Researcher: The target is diphthamide biosynthesis protein 3 from Neurospora crassa: MSDEEYSIYDEVEIEDMTYDPALQTYSYPCPCGDKFEIALADLQDGQDIAVCPSCSLMVRVIFEVDNLPKAPDAAASIAVSA

The starting antibody Fv, numbered sequentially along each chain, is: VH: QVQLVQSGAEVKKPGSSVKVSCKASGGTYSNPVMHWVRQAPGQGLEWMGEIVRIVGTADYNQRFKGRVTITADESTSTAYMELSSLRSEDTAVYYCARNEDRYVPRLLDIWGQGTLVTVSS VL: DIVMTQTPLSLSVTPGQPASISCRSSQSLSERKARRRLHWYLQKPGQSPQLLIYEASNRFSGVPDRFSGSGSGTDFTLKISRVEAEDVGVYYCMQELGFPYTFGQGTKLEIK

Modeller: Every structure and outcome here is a prediction, and nothing has been measured.

Researcher: What does VH R53T/R106M do?

Modeller: It is predicted to be harmless, but brings no gain and is not kept. VH position 53, in CDR-H2, has no steady contact either way. In CDR-H3, Arg106 lies against target Tyr9 and Asp10, whereas methionine, in a different pose, meets target Pro53 through Ser56.

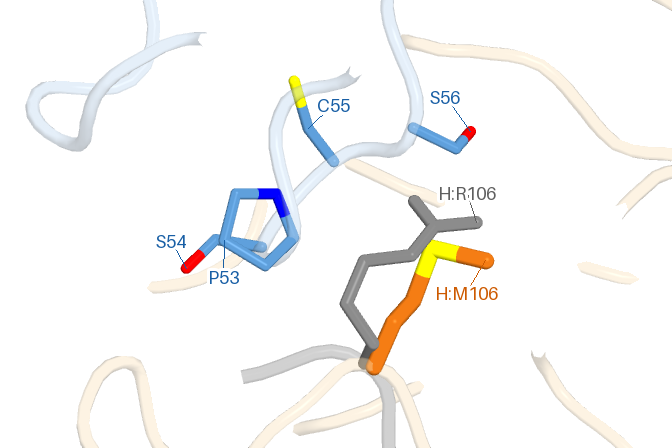
VH R106M, with the old binder laid onto the new pose, shows the old side chain in gray, the new in orange and target Pro53 through Ser56 in blue. Throughout, dashed lines are the polar contacts of just the one model drawn; the text follows the consensus of the predictions, so the two can differ.

Researcher: And VH P32K/Y103R?

Modeller: It ties with the start in silico. In CDR-H1, lysine trades proline's contact with target Leu57 for a hydrogen bond to the target's Ser7 backbone. VH Tyr103's backbone bonds to target Arg60, which the new arginine only grazes.

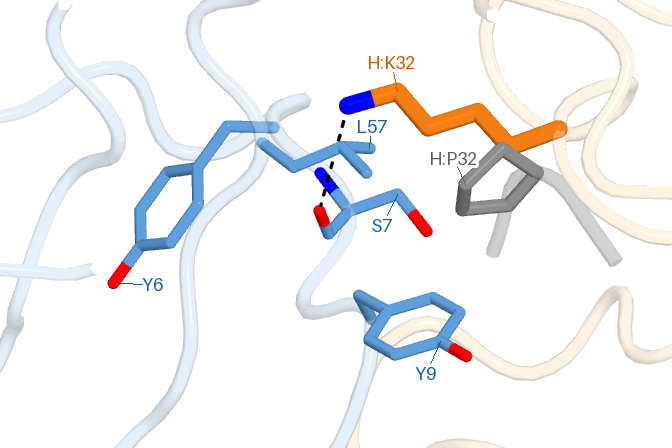
VH P32K is shown with target Ser7 and Leu57.

Researcher: What about VH S30L/N31L?

Modeller: The predicted effect is neutral. These CDR-H1 residues lose their hydrogen bonds to target Ser7 and Ile8, and the leucines make only glancing contact. Those bonds seem dispensable, or offset by new packing nearby.

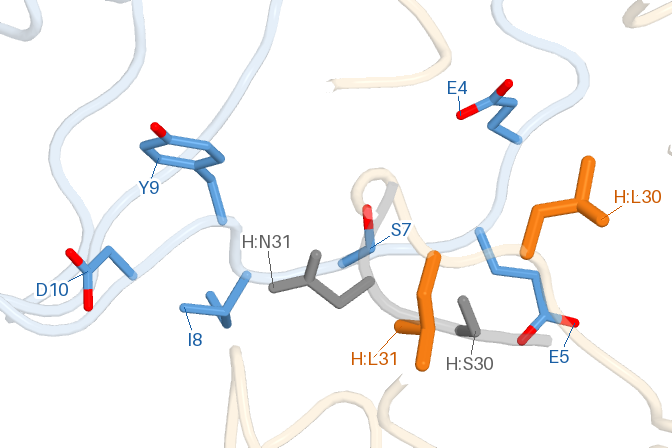
VH S30L/N31L appears with target Glu4, Ser7 and Ile8.

Researcher: How does VH I54M/P105K fare?

Modeller: About as well as the start, computationally. Methionine keeps contact with target Leu57 but not Tyr6. Lysine swaps proline's packing along target Ile8 through Glu11 for a salt bridge to Glu11. The pose shifts and VL Arg32 loses its bridge to target Asp16, perhaps cancelling any gain.

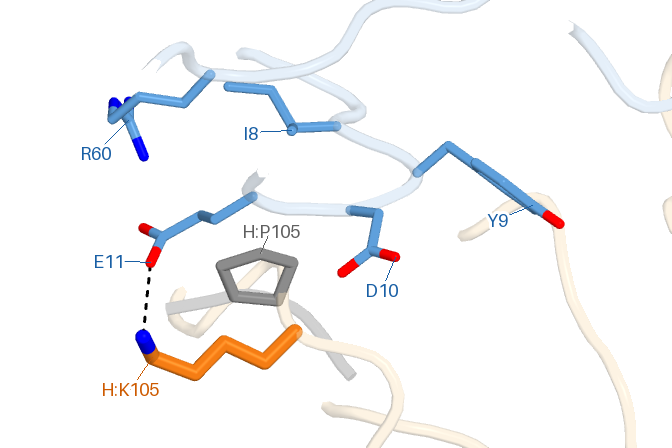
VH P105K is drawn with target Ile8 through Glu11.

Researcher: And VH I54V/Y103L?

Modeller: It underperforms badly in silico. The original residues touch target Tyr6, Leu57 and Arg60, but the mutant cannot be placed reliably, so contacts cannot show which mutation is responsible.

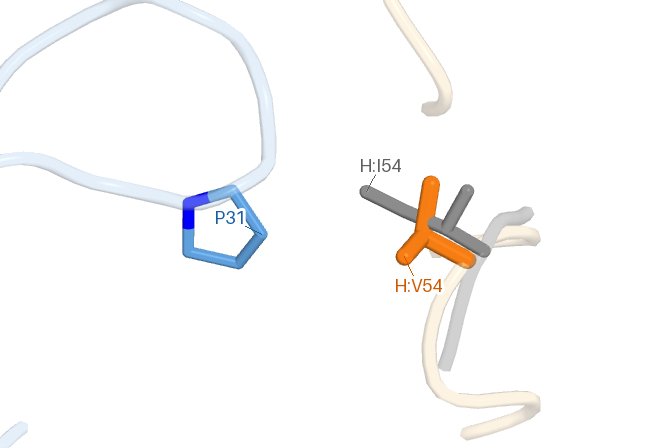
VH I54V is shown with target Pro31, the old binder laid onto the new pose.

Researcher: What happens with VH Y29K/R106A?

Modeller: The pair is predicted to be harmful. It removes the VH Tyr29 ring that rests on target Glu4 and the long arginine beside target Tyr9 and Asp10. Either loss could matter, but there is no trustworthy pose to examine.

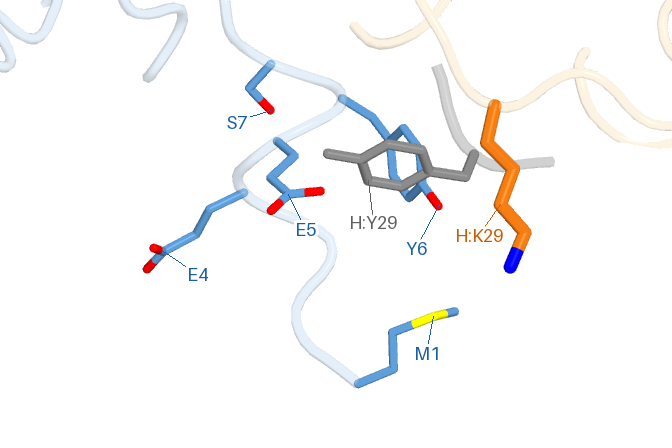
VH Y29K appears with target Glu4 through Ser7.

Researcher: What about VH Y103R/VL P100L?

Modeller: This mutant outperforms the start in silico and becomes the working design. Neither new residue holds a steady contact, and the bond to target Arg60 goes. The pose shifts, bringing VH Val33, Val52 and Thr57 against target Leu57, Cys55 and Cys32 respectively. The benefit may be indirect, and neither mutation can take sole credit.

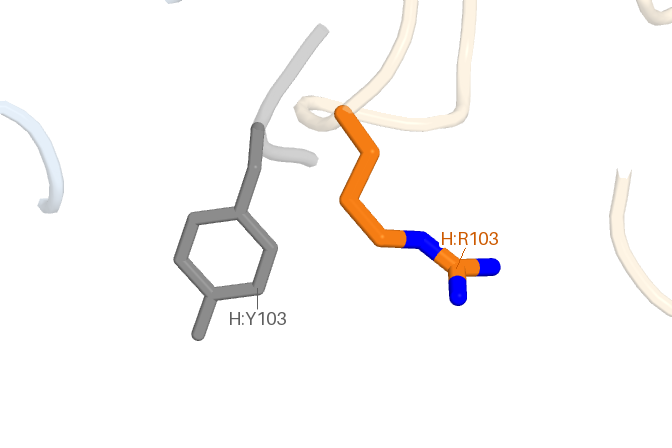
VH Y103R is shown with the old binder laid onto the new pose and no target residue near enough to draw.

Researcher: And VH R102Y/VL F99S?

Modeller: It probably underperforms the working design in silico. Tyrosine exchanges arginine's hydrogen bond to the target's Asp3 backbone for contact with Glu4. In CDR-L3, Phe99 covers target Tyr9 and Pro29 through Pro31, a largely nonpolar patch that the small, polar serine no longer holds.

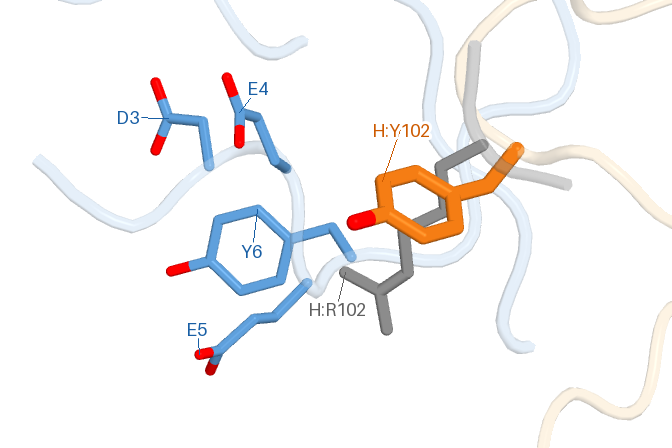
VH R102Y is drawn with target Asp3 through Tyr6.

Researcher: What does VH R106I/VL R32Y do?

Modeller: It is predicted to be very harmful, leaving no dependable pose. In the working design, VH Arg106 hydrogen-bonds to target Tyr9, and VL Arg32, in CDR-L1, pairs with target Asp16. Removing both arginines from this acidic surface is a plausible cause.

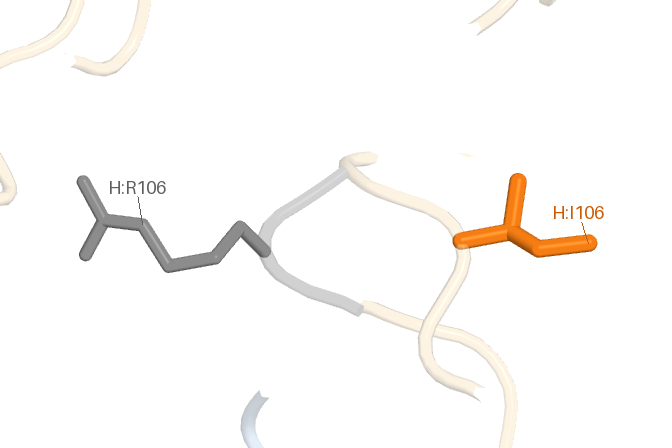
VH R106I appears with the old binder laid onto the new pose and no target residue within drawing range.

Researcher: And VL L97D/F99W?

Modeller: The model finds it harmless but no better. VL position 97 has no steady contact before or after. Tryptophan still covers target Pro29 through Pro31 and hydrogen-bonds to Tyr28, though it leaves Tyr9. This patch apparently accepts another aromatic ring.

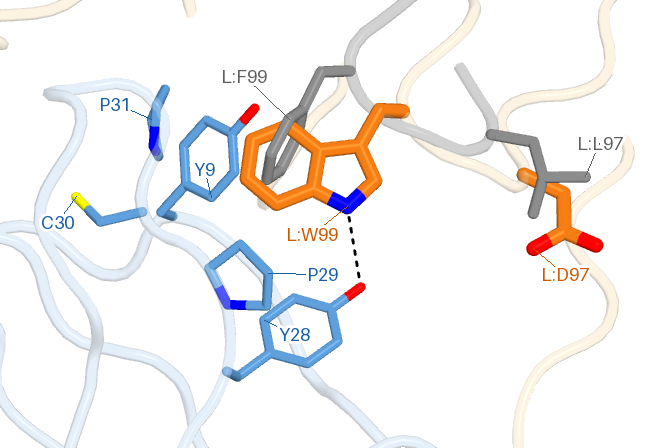
VL L97D/F99W is shown with target Tyr9 and Tyr28 through Pro31.

Researcher: How about VH T57A/VL A34R?

Modeller: It is predicted to be helpful, and both mutations join the working design. Alanine stays against target Cys32 but gives up threonine's hydrogen bond to its backbone. VL position 34 only brushes target Glu13 either way. Extra positive charge may suit the acidic surroundings, but the contacts do not explain the gain.

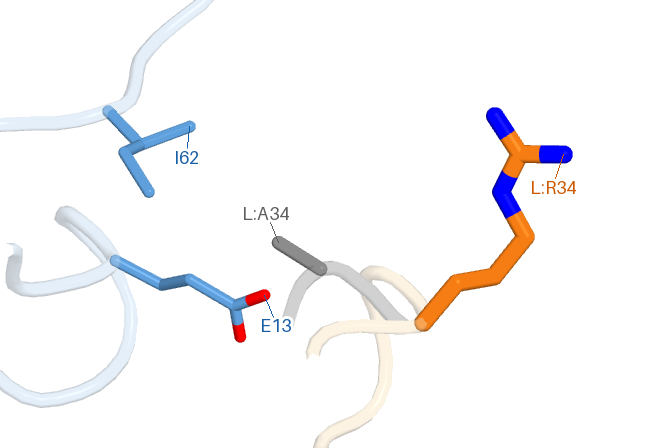
VL A34R is drawn with target Glu13 and Ile62.

Researcher: And VH D101S/VL E31K?

Modeller: Little changes in silico. Neither acid has a steady contact, nor does the serine, and lysine just reaches target Glu13. Simply making the binder more positive seems insufficient.

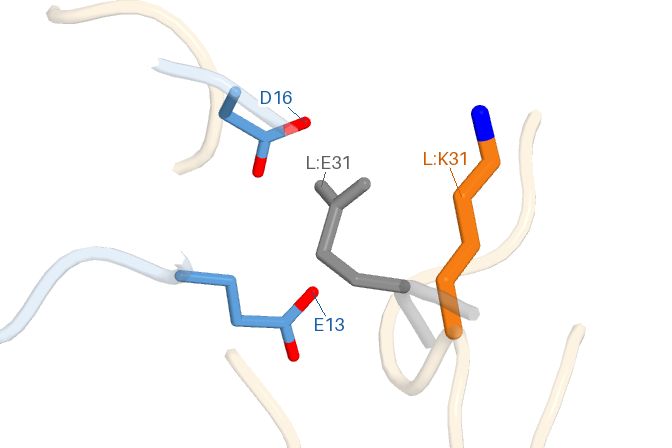
VL E31K appears with target Glu13 and Asp16.

Researcher: What comes of VH R53F/VL F99P?

Modeller: It underperforms in silico. VH position 53 still makes no steady contact, while proline loses the packing of VL Phe99 against target Tyr9, Tyr28 and Pro29. Together with the serine and tryptophan mutants, this suggests that an aromatic ring matters here, although each carries a second mutation.

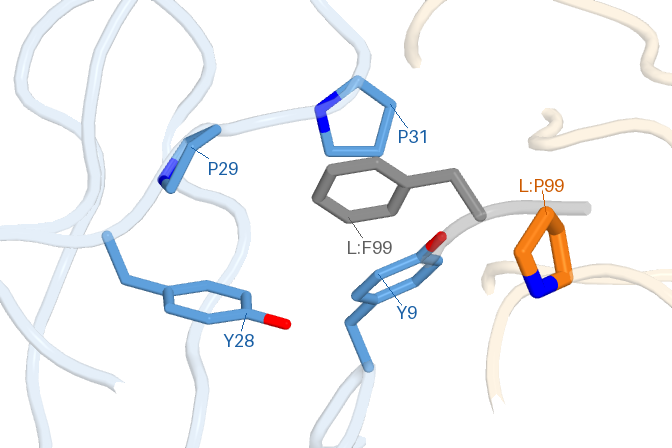
VL F99P is shown with target Tyr9, Tyr28 and Pro29.

Researcher: And VH Y29I/P105Y?

Modeller: It matches the working design in silico. Isoleucine settles against target Tyr6, whereas VH Tyr29 only skims target Ser7 and Ile8. VH Tyr105 keeps proline's contacts, adding target Tyr9 and a hydrogen bond to Arg60. The extra contacts bring no evident advantage.

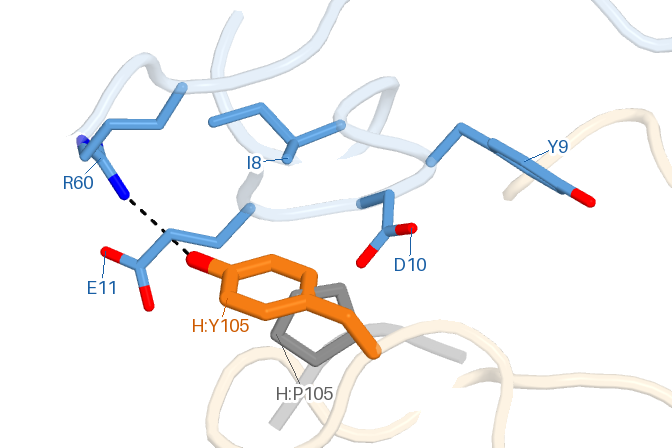
VH P105Y is drawn with target Ile8 through Glu11 and Arg60.

Researcher: What about VH R102K/VL K33R?

Modeller: The prediction is a draw. Lysine replaces VH Arg102's contacts with target Asp3 and Glu4 by a salt bridge to Glu5. VL Lys33 touches only target Glu13, whereas arginine also reaches Ile62 and Phe63 and bridges to Glu15 and Glu64. The contacts leave the lack of gain unexplained.

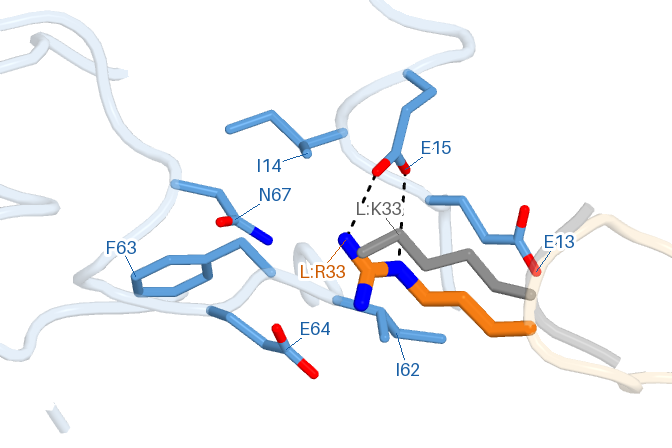
VL K33R appears with target Glu13, Glu15 and Glu64.

Researcher: And VH R102H/VL K33R?

Modeller: Again it is predicted to be harmless, without benefit. VL Arg33 forms the same bridges, while histidine scarcely meets target Glu4 and Tyr6. Since histidine and lysine fare alike, a salt bridge from VH position 102 seems unimportant.

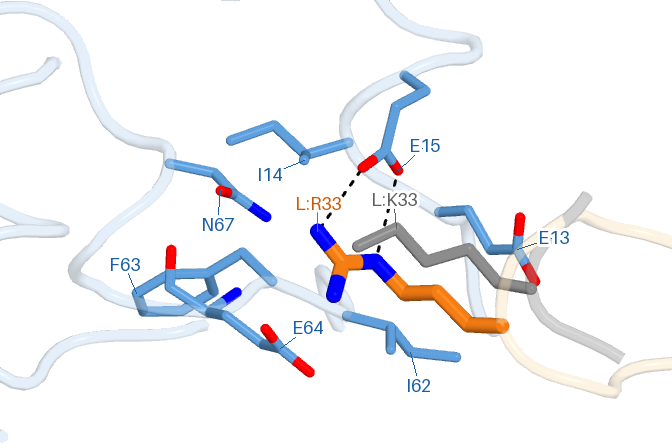
VL K33R is shown with target Glu15, Ile62, Phe63 and Glu64.

Researcher: How does VH A57T/R103D do?

Modeller: It comes out level in silico. Threonine restores the hydrogen bond to the target's Cys32 backbone, and aspartate grazes target Glu11 where arginine had no steady partner. Neither VH Ala57 nor VH Arg103 looks essential, though both stay.

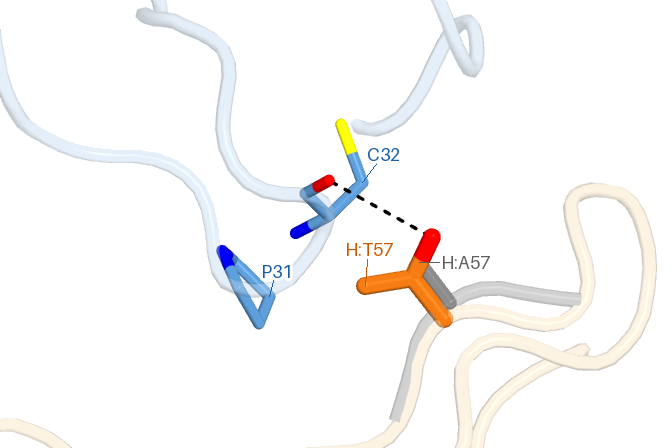
VH A57T is drawn with target Pro31 and Cys32.

Researcher: And VH P32K/R53T?

Modeller: It outperforms the working design in silico and replaces it. Proline's packing against target Leu57 gives way to lysine's faint contact with Ser7 and Leu57, and VH position 53 still has no steady partner. Elsewhere, VH Ile54 gains target Cys55, and VL Arg32 takes over target Glu13 from VL Lys33. Each mutation also appears in an earlier neutral pair, so the gain may depend on their combination or on the changed background.

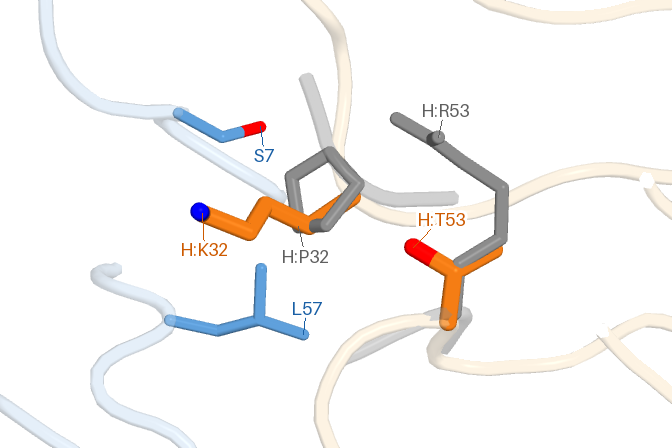
VH P32K/R53T appears with target Ser7 and Leu57.

Researcher: What does VH R102Y/VL E96R do?

Modeller: It makes no clear predicted difference and is not kept. Tyrosine engages target Glu4 and Glu5, where arginine made only slight contact. VL Arg96 turns a like-charge encounter with target Asp10 into a salt bridge. However, the pose shifts and VH Val52 leaves target Pro31 and Cys32, which may offset those gains.

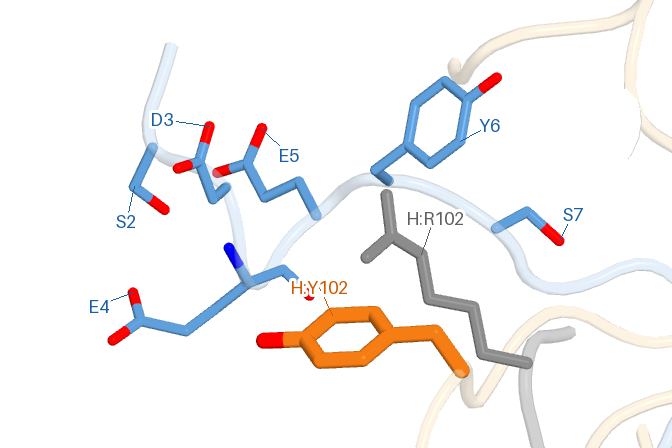
VH R102Y is shown with target Glu4, Glu5 and Tyr6.

Researcher: Which design is best overall?

Modeller: The one carrying VH P32K/R53T/T57A/Y103R and VL A34R/P100L. It far outperforms the start in silico, with moderate confidence in its predicted interface.

Its sequence is: VH: QVQLVQSGAEVKKPGSSVKVSCKASGGTYSNKVMHWVRQAPGQGLEWMGEIVTIVGAADYNQRFKGRVTITADESTSTAYMELSSLRSEDTAVYYCARNEDRRVPRLLDIWGQGTLVTVSS VL: DIVMTQTPLSLSVTPGQPASISCRSSQSLSERKRRRRLHWYLQKPGQSPQLLIYEASNRFSGVPDRFSGSGSGTDFTLKISRVEAEDVGVYYCMQELGFLYTFGQGTKLEIK

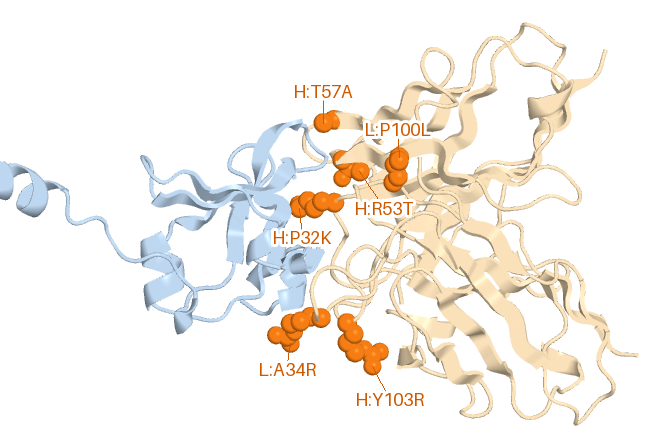
The whole final complex shows the target in pale blue, the binder in pale orange and side chains that differ from the start as orange spheres.

Researcher: What does this target want from a binder?

Modeller: The predictions favor arginines along its acidic stretch. VL Arg35, VL Arg37 and VH Arg106 form salt bridges with target Asp10, VL Arg32 pairs with target Asp16, and VL Arg34 lies against target Glu13 and Ile62. Arginine probably suits this edge because it offers charge, packing and hydrogen bonds together.

They also favor nonpolar cover beside it: VH Val33, Val52, Ile54, Val55 and Ala57 over target Tyr9, Pro31, Cys32, Cys55 and Leu57, and an aromatic residue at VL position 99 against target Tyr28 and Pro29.

They argue against serine or proline at VL position 99, and against VH I54V/Y103L, VH Y29K/R106A and VH R106I/VL R32Y. All these warnings rest on paired mutations, and methionine is tolerated at VH position 54 or 106 with an altered pose. Added salt bridges do not reliably improve predicted binding, so judge each by what happens to the rest of the interface.